Researcher: A glutamate on one of the target's helices is hydrogen-bonded by a run of backbone groups from our nanobody. The target is a cytotoxic translational repressor of a toxin-antitoxin system from Verrucomicrobiota.

Target sequence: MKSVRIEATLRKKIRGKPLAQRRAIGRRIAEIQEAIGKPHLHRGLGLRKLRDEYFEVRLGLQERLVFENTSDALVFEFIGNHDEVKRFLRGR

Starting nanobody: EVQLVESGGGLVQTGDSLRLSCAASGSYFSDFPNAWFRQAPGKQRELVARVGIFGSTEYADFAKVRFTISRDTAKQTVYLQMSSLRPEDTAVYYCAVNGVLDDYWGQGTQVTVSS

Modelled complex:
Amino acid sequence: MKSVRIEATLRKKIRGKPLAQRRAIGRRIAEIQEAIGKPHLHRGLGLRKLRDEYFEVRLGLQERLVFENTSDALVFEFIGNHDEVKRFLRGR
Amino acid sequence: EVQLVESGGGLVQTGDSLRLSCAASGSYFSDFPNAWFRQAPGKQRELVARVGIFGSTEYADFAKVRFTISRDTAKQTVYLQMSSLRPEDTAVYYCAVNGVLDDYWGQGTQVTVSS
């Protein structure tokens, strides 16, 4: 499995969330880590390619978790709604 | 929070088998990958085996044939079955839970394999 890295700004944001939300985010990250490159495990994850090597995964109805799939790691960089993800990508 | 306690280590002879156990307390155990690492004197800690949330396994090259990781979610326990032990397997073995922000580690259990 690829290693997981969490960008410092995102790590701080996750740490400030209620425990139930932190667990849900952590589980989704672990699911992506195990599932990437194994199409039979993608069911129900809501994984979607954005542009370049950026991907999003859904965290319920409103939030998305954004990561970059690099050669050596999955780099989780942002969490936000649809509009916030679009703004995040524009600055990249 | 997760607390991890390894057991099952000891002194054995070359060729013996040994099963390590790691009992977890607290939440998160079933929500994250579980792993065994080892560290021999003067060496860096290295992965032995990992099991993911969906049950996928990963082994270091030295462990692929001789070691088996398994998990009993109901007992919150992860196991490492070691067979055909060799002196180079001598190390402190650590179980780990790979969390989102931090990894959780046990204190380790010593395995010593005599020639």
């Amino acid at each position: 499995m690829k290693s997981v890295r969490i960008e410092a700004t995102l790590r701080k944001k996750i740490r400030g969330k209620p425990l139930a939300q932190r667990r849900a985010i952590g589980r989704r990250i672990a699911e992506i880590q195990e599932a990437i490159g194994k199409p039979h495990l993608h069911r129900g994850l809501g994984l979607r390619k954005l542009r370049d090597e950026y991907f999003e995964v859904r965290l319920g109805l409103q939030e998305r978790l954004v990561f970059e799939n690099t050669s050596d790691a999955l780099v989780f960089e942002f969490i936000g709604n649809h509009d916030e993800v679009k703004r995040f990508l524009r600055g990249r | 929070e997760v607390q991890l306690v390894e057991s099952g280590g000891g002194l054995v002879q070359t060729g013996d088998s040994l099963r390590l156990s790691c009992a977890a307390s607290g939440s998160y155990f079933s929500d994250f990958p579980n792993a065994w690492f080892r560290q021999a004197p003067g060496k860096q800690r290295e992965l032995v085996a990992r099991v993911g949330i969906f049950g996928s396994t990963e082994y270091a090259d030295f462990a692929k044939v001789r070691f088996t990781i398994s998990r009993d979610t109901a007992k919150q326990t992860v196991y490492l079955q070691m067979s055909s032990l060799r002196p180079e397997d001598t190390a402190v073995y650590y179980c780990a839970v790979n969390g989102v922000l931090d990894d959780y580690w046990g204190q380790g259990t010593q395995v010593t394999v005599s020639s």

Modeller: All structures and outcomes here are computed, not measured. Numbering is sequential along each chain. That glutamate is E34, held by CDR2, while CDR1 lies by the target's R23 and R27, and CDR3 reaches I14 and I29. Mutations are always in the binder, and their contact partners belong to the target. Each variant is compared with the parent sequence, the best so far.

Researcher: G52 grazes E34, V100 packs against G26 and I29, and D102 grazes R11 and R15. Is G52S with V100P and D102P an improvement?

Modeller: No, a large predicted step backward. No reliable pose emerges; the prolines may distort CDR3.

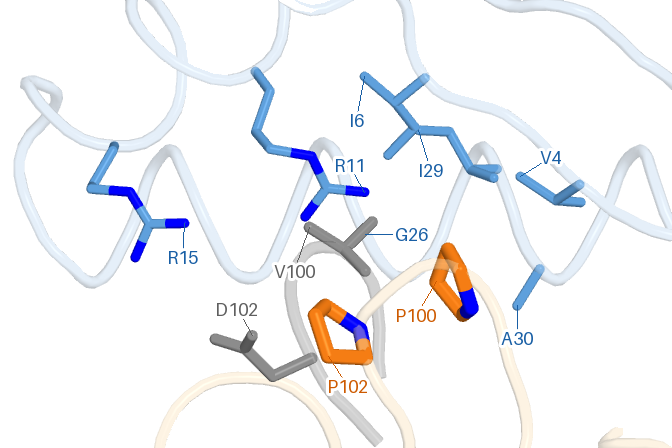
V100P and D102P laid onto the parent's pose near R11, R15, G26 and I29, with old side chains gray, new ones orange and target residues blue. The close-ups each come from a single predicted structure, whose polar contacts are dashed; the text follows the consensus of the predictions, so the two can differ.

Researcher: S56 hydrogen-bonds to E34 and K38, and V100 meets G26 and I29. Does S56K with V100Q outperform the parent?

Modeller: It is predicted to underperform. Q100 adds a hydrogen bond to Q33, but K56 loses serine's bonds and sits near K38, probably repelling it.

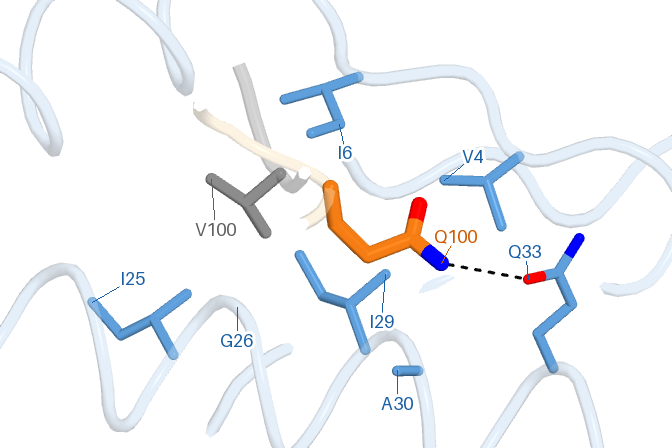
V100Q near the target's G26, I29, A30 and Q33.

Researcher: I53 touches R27, A30, E31 and E34; L101 touches R11 and I14. What follows from I53V with L101F?

Modeller: Probably stronger engagement, so both carry forward. V53 keeps E31 and E34, and F101 spreads across I6, I14, R22, I25, G26 and I29, while the binder's D102 gains a salt bridge to R22. The ring plausibly fills this largely hydrophobic patch better, though neither mutation is isolated.

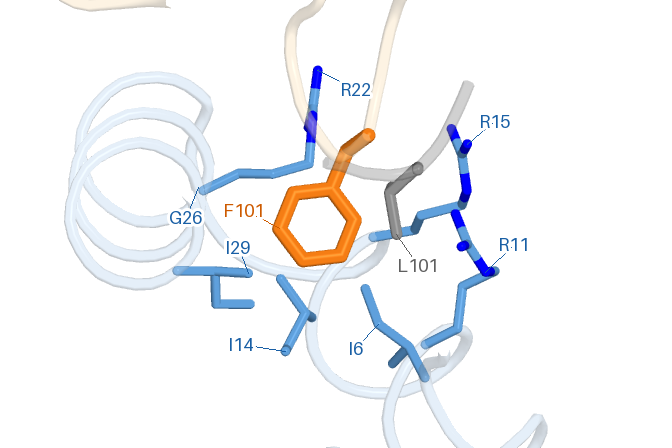
L101F among the target's I6, I14, R22, G26 and I29.

Researcher: G52 grazes E34, V100 covers G26 and I29, and D102 pairs with R22. Do G52Q, V100A and D102E improve things?

Modeller: No, predicted binding slips. Q52 reaches M1 and E34, and A100 keeps its partners, but E102 loses the salt bridge. Matching the charge may not be enough.

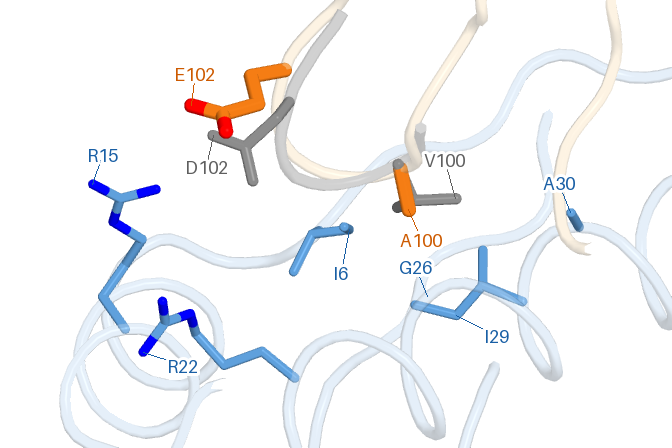
V100A and D102E near the target's R22, G26 and I29.

Researcher: Y28 touches R23, F32 lies against R23, G26 and R27, and N98 has no stable partner. Do Y28W, F32Y and N98L beat the parent?

Modeller: Yes, in the predictions, and all are kept. Y32 hydrogen-bonds to the backbone of R23, a possible explanation, since W28 and L98 make no lasting contact.

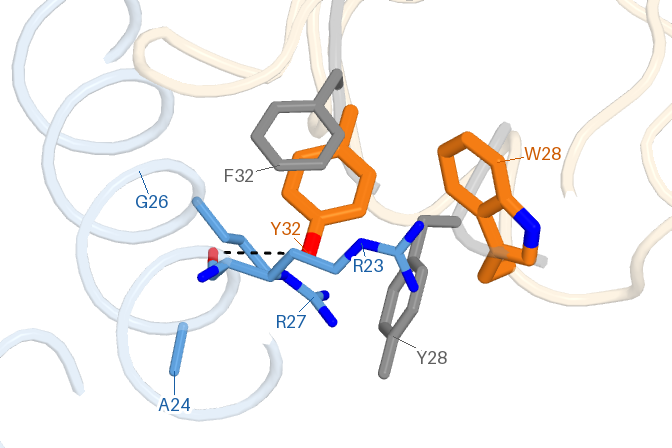
F32Y and Y28W near the target's R23, G26 and R27.

Researcher: F54 touches E31, E34 and L41, E58 touches M1, and F101 fills its patch. What do you expect from F54W, E58T and F101P?

Modeller: Probably weaker engagement. W54 adds A35 and L45, and T58 only brushes M1. P101 abandons much of the patch and the D102 salt bridge disappears, likely outweighing the added packing.

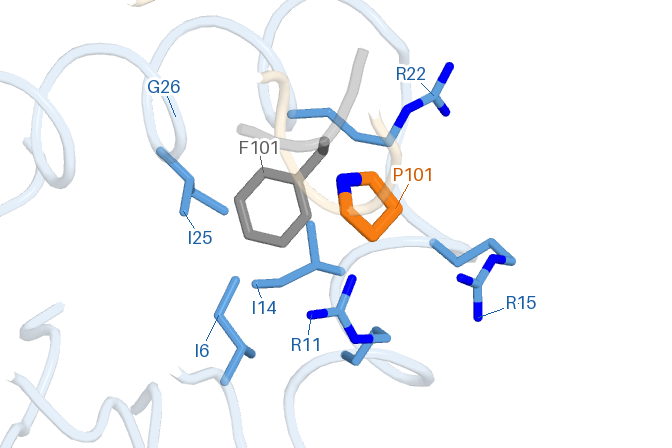
F101P near the target's R11, I14, R15 and I25.

Researcher: D31 forms a salt bridge with R27, and F54 rests on E31, E34 and L41. Is D31Y with F54R better?

Modeller: No, a predicted step backward. R54 pairs with E31, but Y31 cannot match R27's charge, and the binder's S56 lets go of K38. Those losses may exceed the gain.

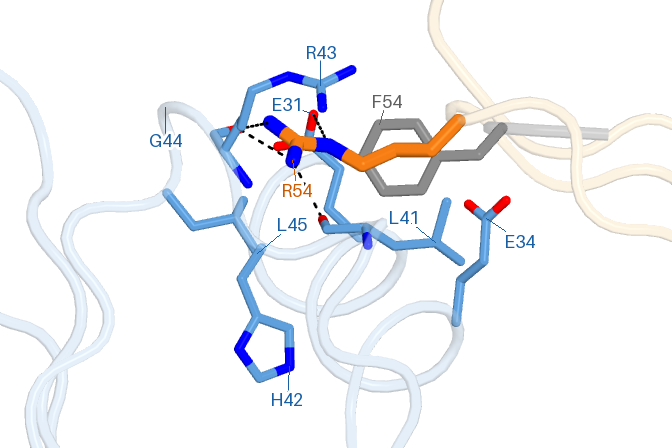
F54R near the target's E31, E34, L41 and R43.

Researcher: Y32 contacts R23 and R27, P33 sits on A30, and F54 is as before. Do Y32R, P33F and F54W come out ahead?

Modeller: They are predicted to fall far behind. F33 gains contacts and W54 keeps its partners, but F101 loses R22, I25 and G26. Bulk at 33 may shift the binder, and R32 brings positive charge toward the target's arginines.

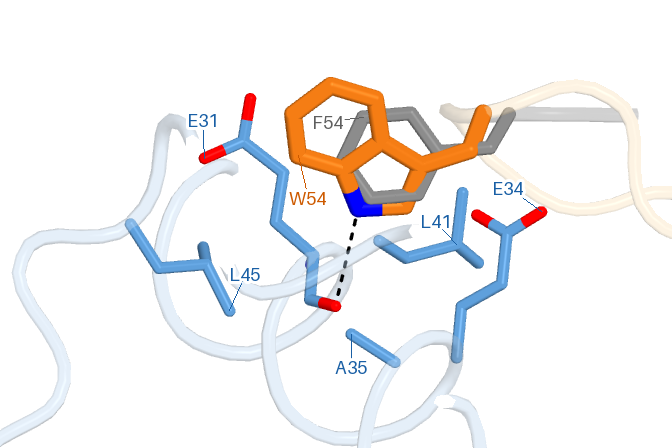
F54W near the target's E31, E34 and L41.

Researcher: D31 pairs with R27, F54 meets E31, E34 and L41, and E58 meets M1. What would D31S, F54L and E58A do?

Modeller: Probably weaken engagement. L54 retains its partners and adds A35, but A58 leaves M1, and S31 trades the salt bridge for a hydrogen bond, a plausible cost.

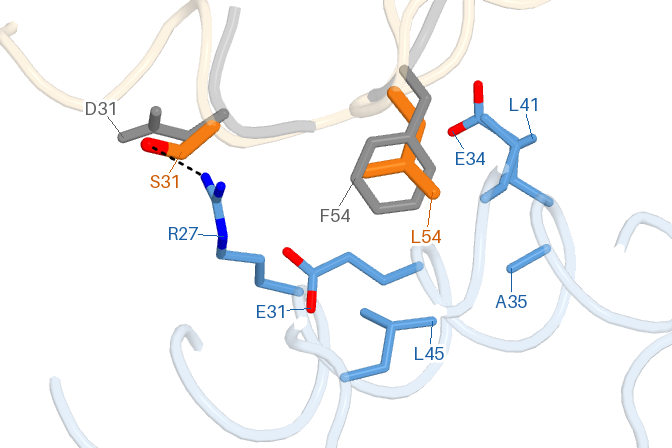
F54L and D31S near the target's R27, E31, E34 and L41.

Researcher: The binder's W28, N34 and D103 have no stable partners, while F54 has E31, E34 and L41. Is combining W28G, N34A, F54L and D103S an improvement?

Modeller: Yes, a predicted improvement, and the new parent sequence. G28 brushes R23, A34 and S103 stay clear, and L54 holds E31 and E34. The binder's D31 now pairs with R23 as well as R27, and S30 gains a backbone bond to R27. CDR1 may sit better, even though Y32 loses its hydrogen bond, but no single mutation can take credit.

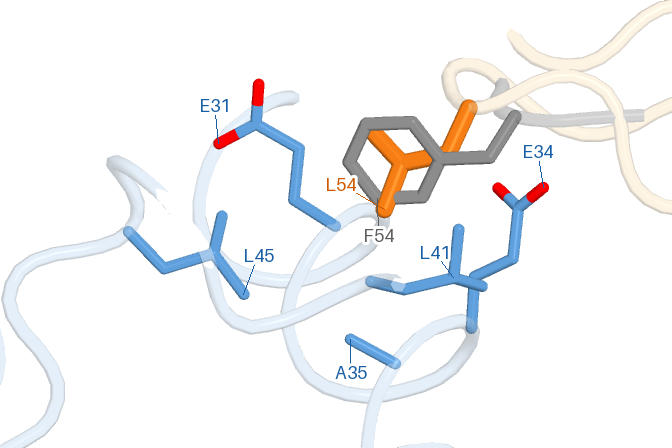
F54L near the target's E31, E34 and L41.

Researcher: G28 brushes R23, and D102 pairs with R22. Does G28D with D102W outperform this parent?

Modeller: No, it is modelled as weaker. D28 finds no partner and W102 packs against L19, R22 and R23. Both the D102 salt bridge and D31's pairing with R23 vanish, which probably matters more.

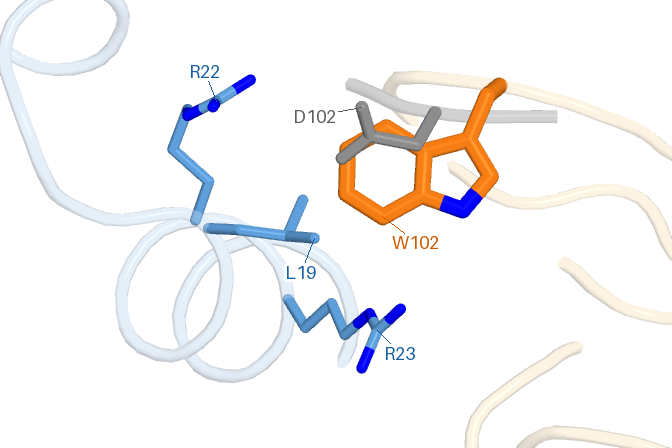
D102W near the target's L19, R22 and R23.

Researcher: G55 bonds to E34 through its backbone, and F101 spans the hydrophobic patch. What is the consequence of G55R and F101I?

Modeller: Probably weaker engagement. R55 keeps the backbone bond, but I101 reaches only I14 and R22, apparently too small to replace the ring.

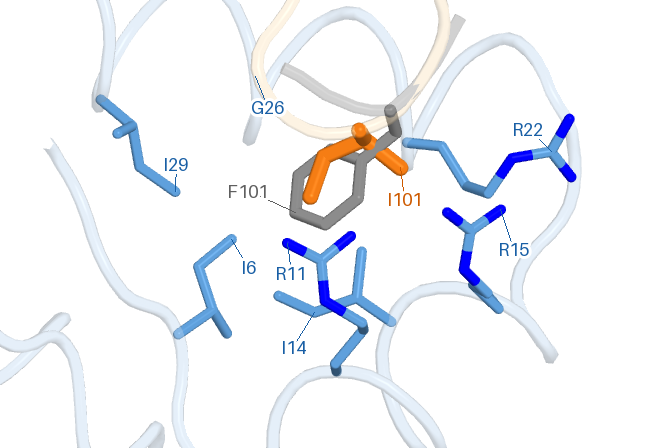
F101I near the target's I6, I14, R22 and I29.

Researcher: P33 rests on A30, L54 on E31 and E34, and F101 in its patch. Do P33I, L54F and F101Y help?

Modeller: No, the predicted setback is large. I33 adds Q33 and F54 regains L41, but Y101 keeps only I14. Its hydroxyl may fit poorly among nonpolar side chains.

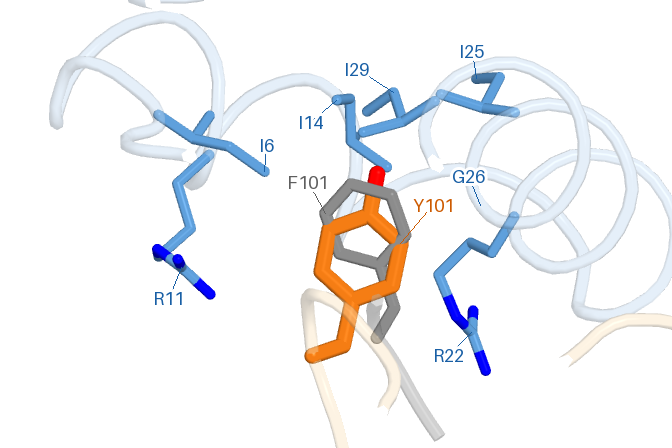
F101Y near the target's I6, I14, I25 and I29.

Researcher: V53 touches R27, A30 and E31, and L54 touches E31; both bond to E34. Is V53R with L54K superior?

Modeller: It is predicted to be far inferior, with no dependable pose. Despite the nearby glutamates, long charged side chains may crowd this stretch, and R53 could repel R27.

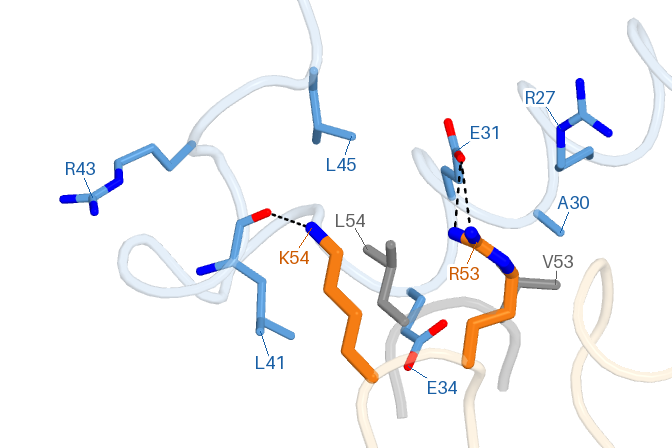
V53R and L54K near the target's R27, E31 and E34.

Researcher: D31 pairs with R23 and R27, F101 occupies its patch, and Y104 grazes L19. What about D31W, F101Y and Y104M?

Modeller: Probably much weaker engagement. Y101 bonds to the backbone of R22 and G26 but leaves I25 and I29, and M104 makes no lasting contact. W31 packs without salt bridges, and D102 loses its own, so lost charge pairing likely contributes.

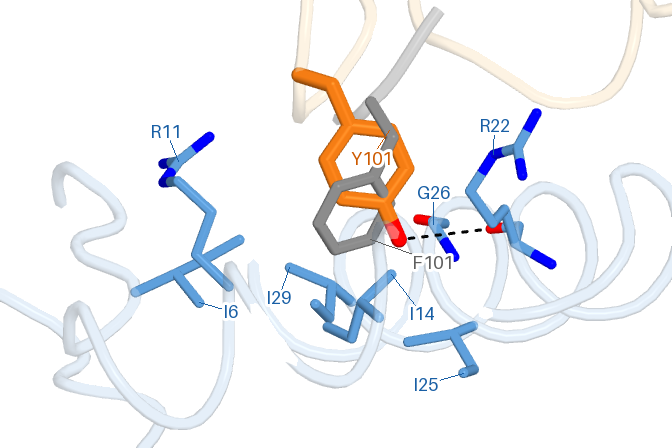
F101Y near the target's I6, I14, R22 and G26.

Researcher: S30 has a backbone bond to R27, and V53 lies across R27, A30 and E31. Is S30L with V53A an advance?

Modeller: No, a large predicted retreat. Both positions lose R27, which may loosen the hold on the helix, though the contacts hardly explain so big a drop.

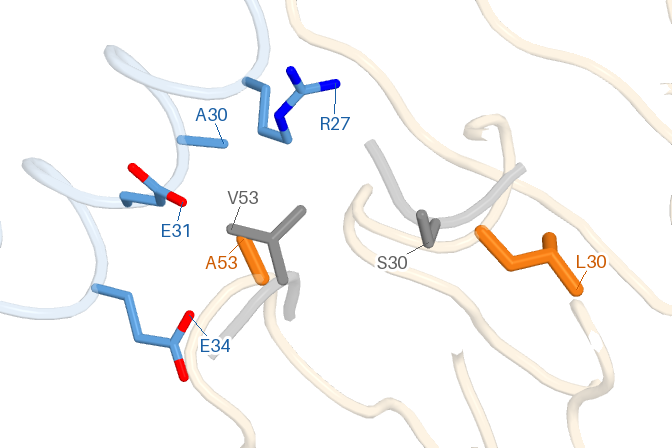
V53A and S30L near the target's R27, A30 and E31.

Researcher: Y32 touches R23, L54 touches E31 and E34, D102 pairs with R22, and S103 has no partner. Do Y32F, L54F, D102E and S103D outperform the parent?

Modeller: They underperform heavily in the predictions. F32 adds G26 and F54 adds L41, but neither E102 nor D103 engages, and V53 slips off A30 and E31. Glutamate again seems a poor substitute at 102.

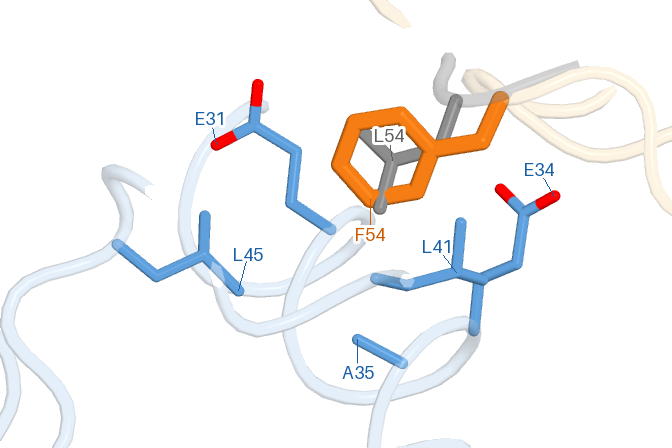
L54F near the target's E31, E34 and L41.

Researcher: P33 sits on A30, and L54 on E31 and E34. What do you predict for P33Q with L54Y?

Modeller: Probably much weaker engagement. Y54 keeps leucine's partners, and the binder's Q33 leaves A30 to hydrogen-bond with the target's Q33. Proline may be needed to shape CDR1, as every variant replacing it fares far worse, always alongside other mutations.

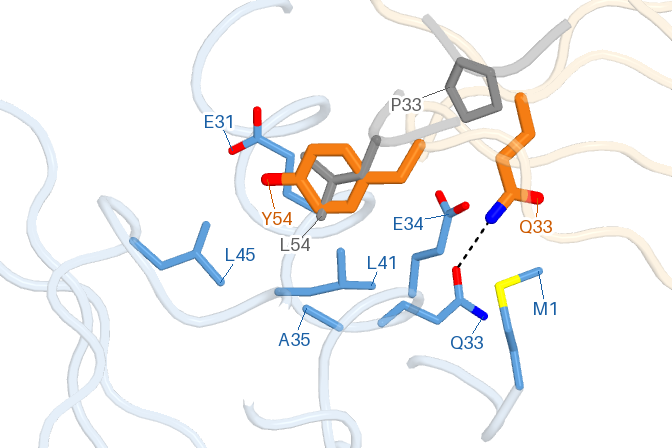
L54Y and P33Q near the target's E31, Q33 and E34.

Researcher: Which design is best overall, and what does this target want?

Modeller: The best carries Y28G, F32Y, N34A, I53V, F54L, N98L, L101F and D103S. It is predicted to bind far better than the start, with a confidently modelled interface.

Final nanobody: EVQLVESGGGLVQTGDSLRLSCAASGSGFSDYPAAWFRQAPGKQRELVARVGVLGSTEYADFAKVRFTISRDTAKQTVYLQMSSLRPEDTAVYYCAVLGVFDSYWGQGTQVTVSS

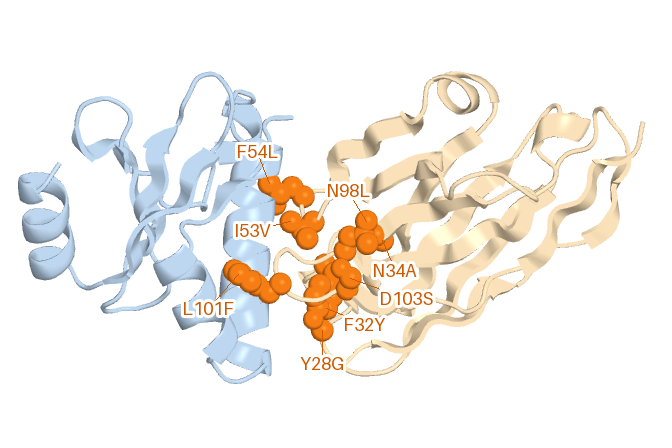
The whole final complex, with the target pale blue, the binder pale orange and side chains that differ from the start as orange spheres.

Modeller: The predictions favor phenylalanine at binder position 101 to fill the patch around the target's I6, I14, I25 and I29, with valine at 100 beside it. They favor aspartates at 31 and 102 facing R23, R27 and R22, tyrosine at 32 against R23, and proline at 33 on A30. In CDR2, they favor moderate hydrophobic side chains at 53 and 54, with the backbone and S56 gripping E34.

They disfavor added positive charge in CDR2, replacing either aspartate or P33, prolines in CDR3, and tyrosine or smaller residues at 101. Since mutations come in groups, each preference is an inference, but extra contacts elsewhere generally fail to make up for losing these anchors.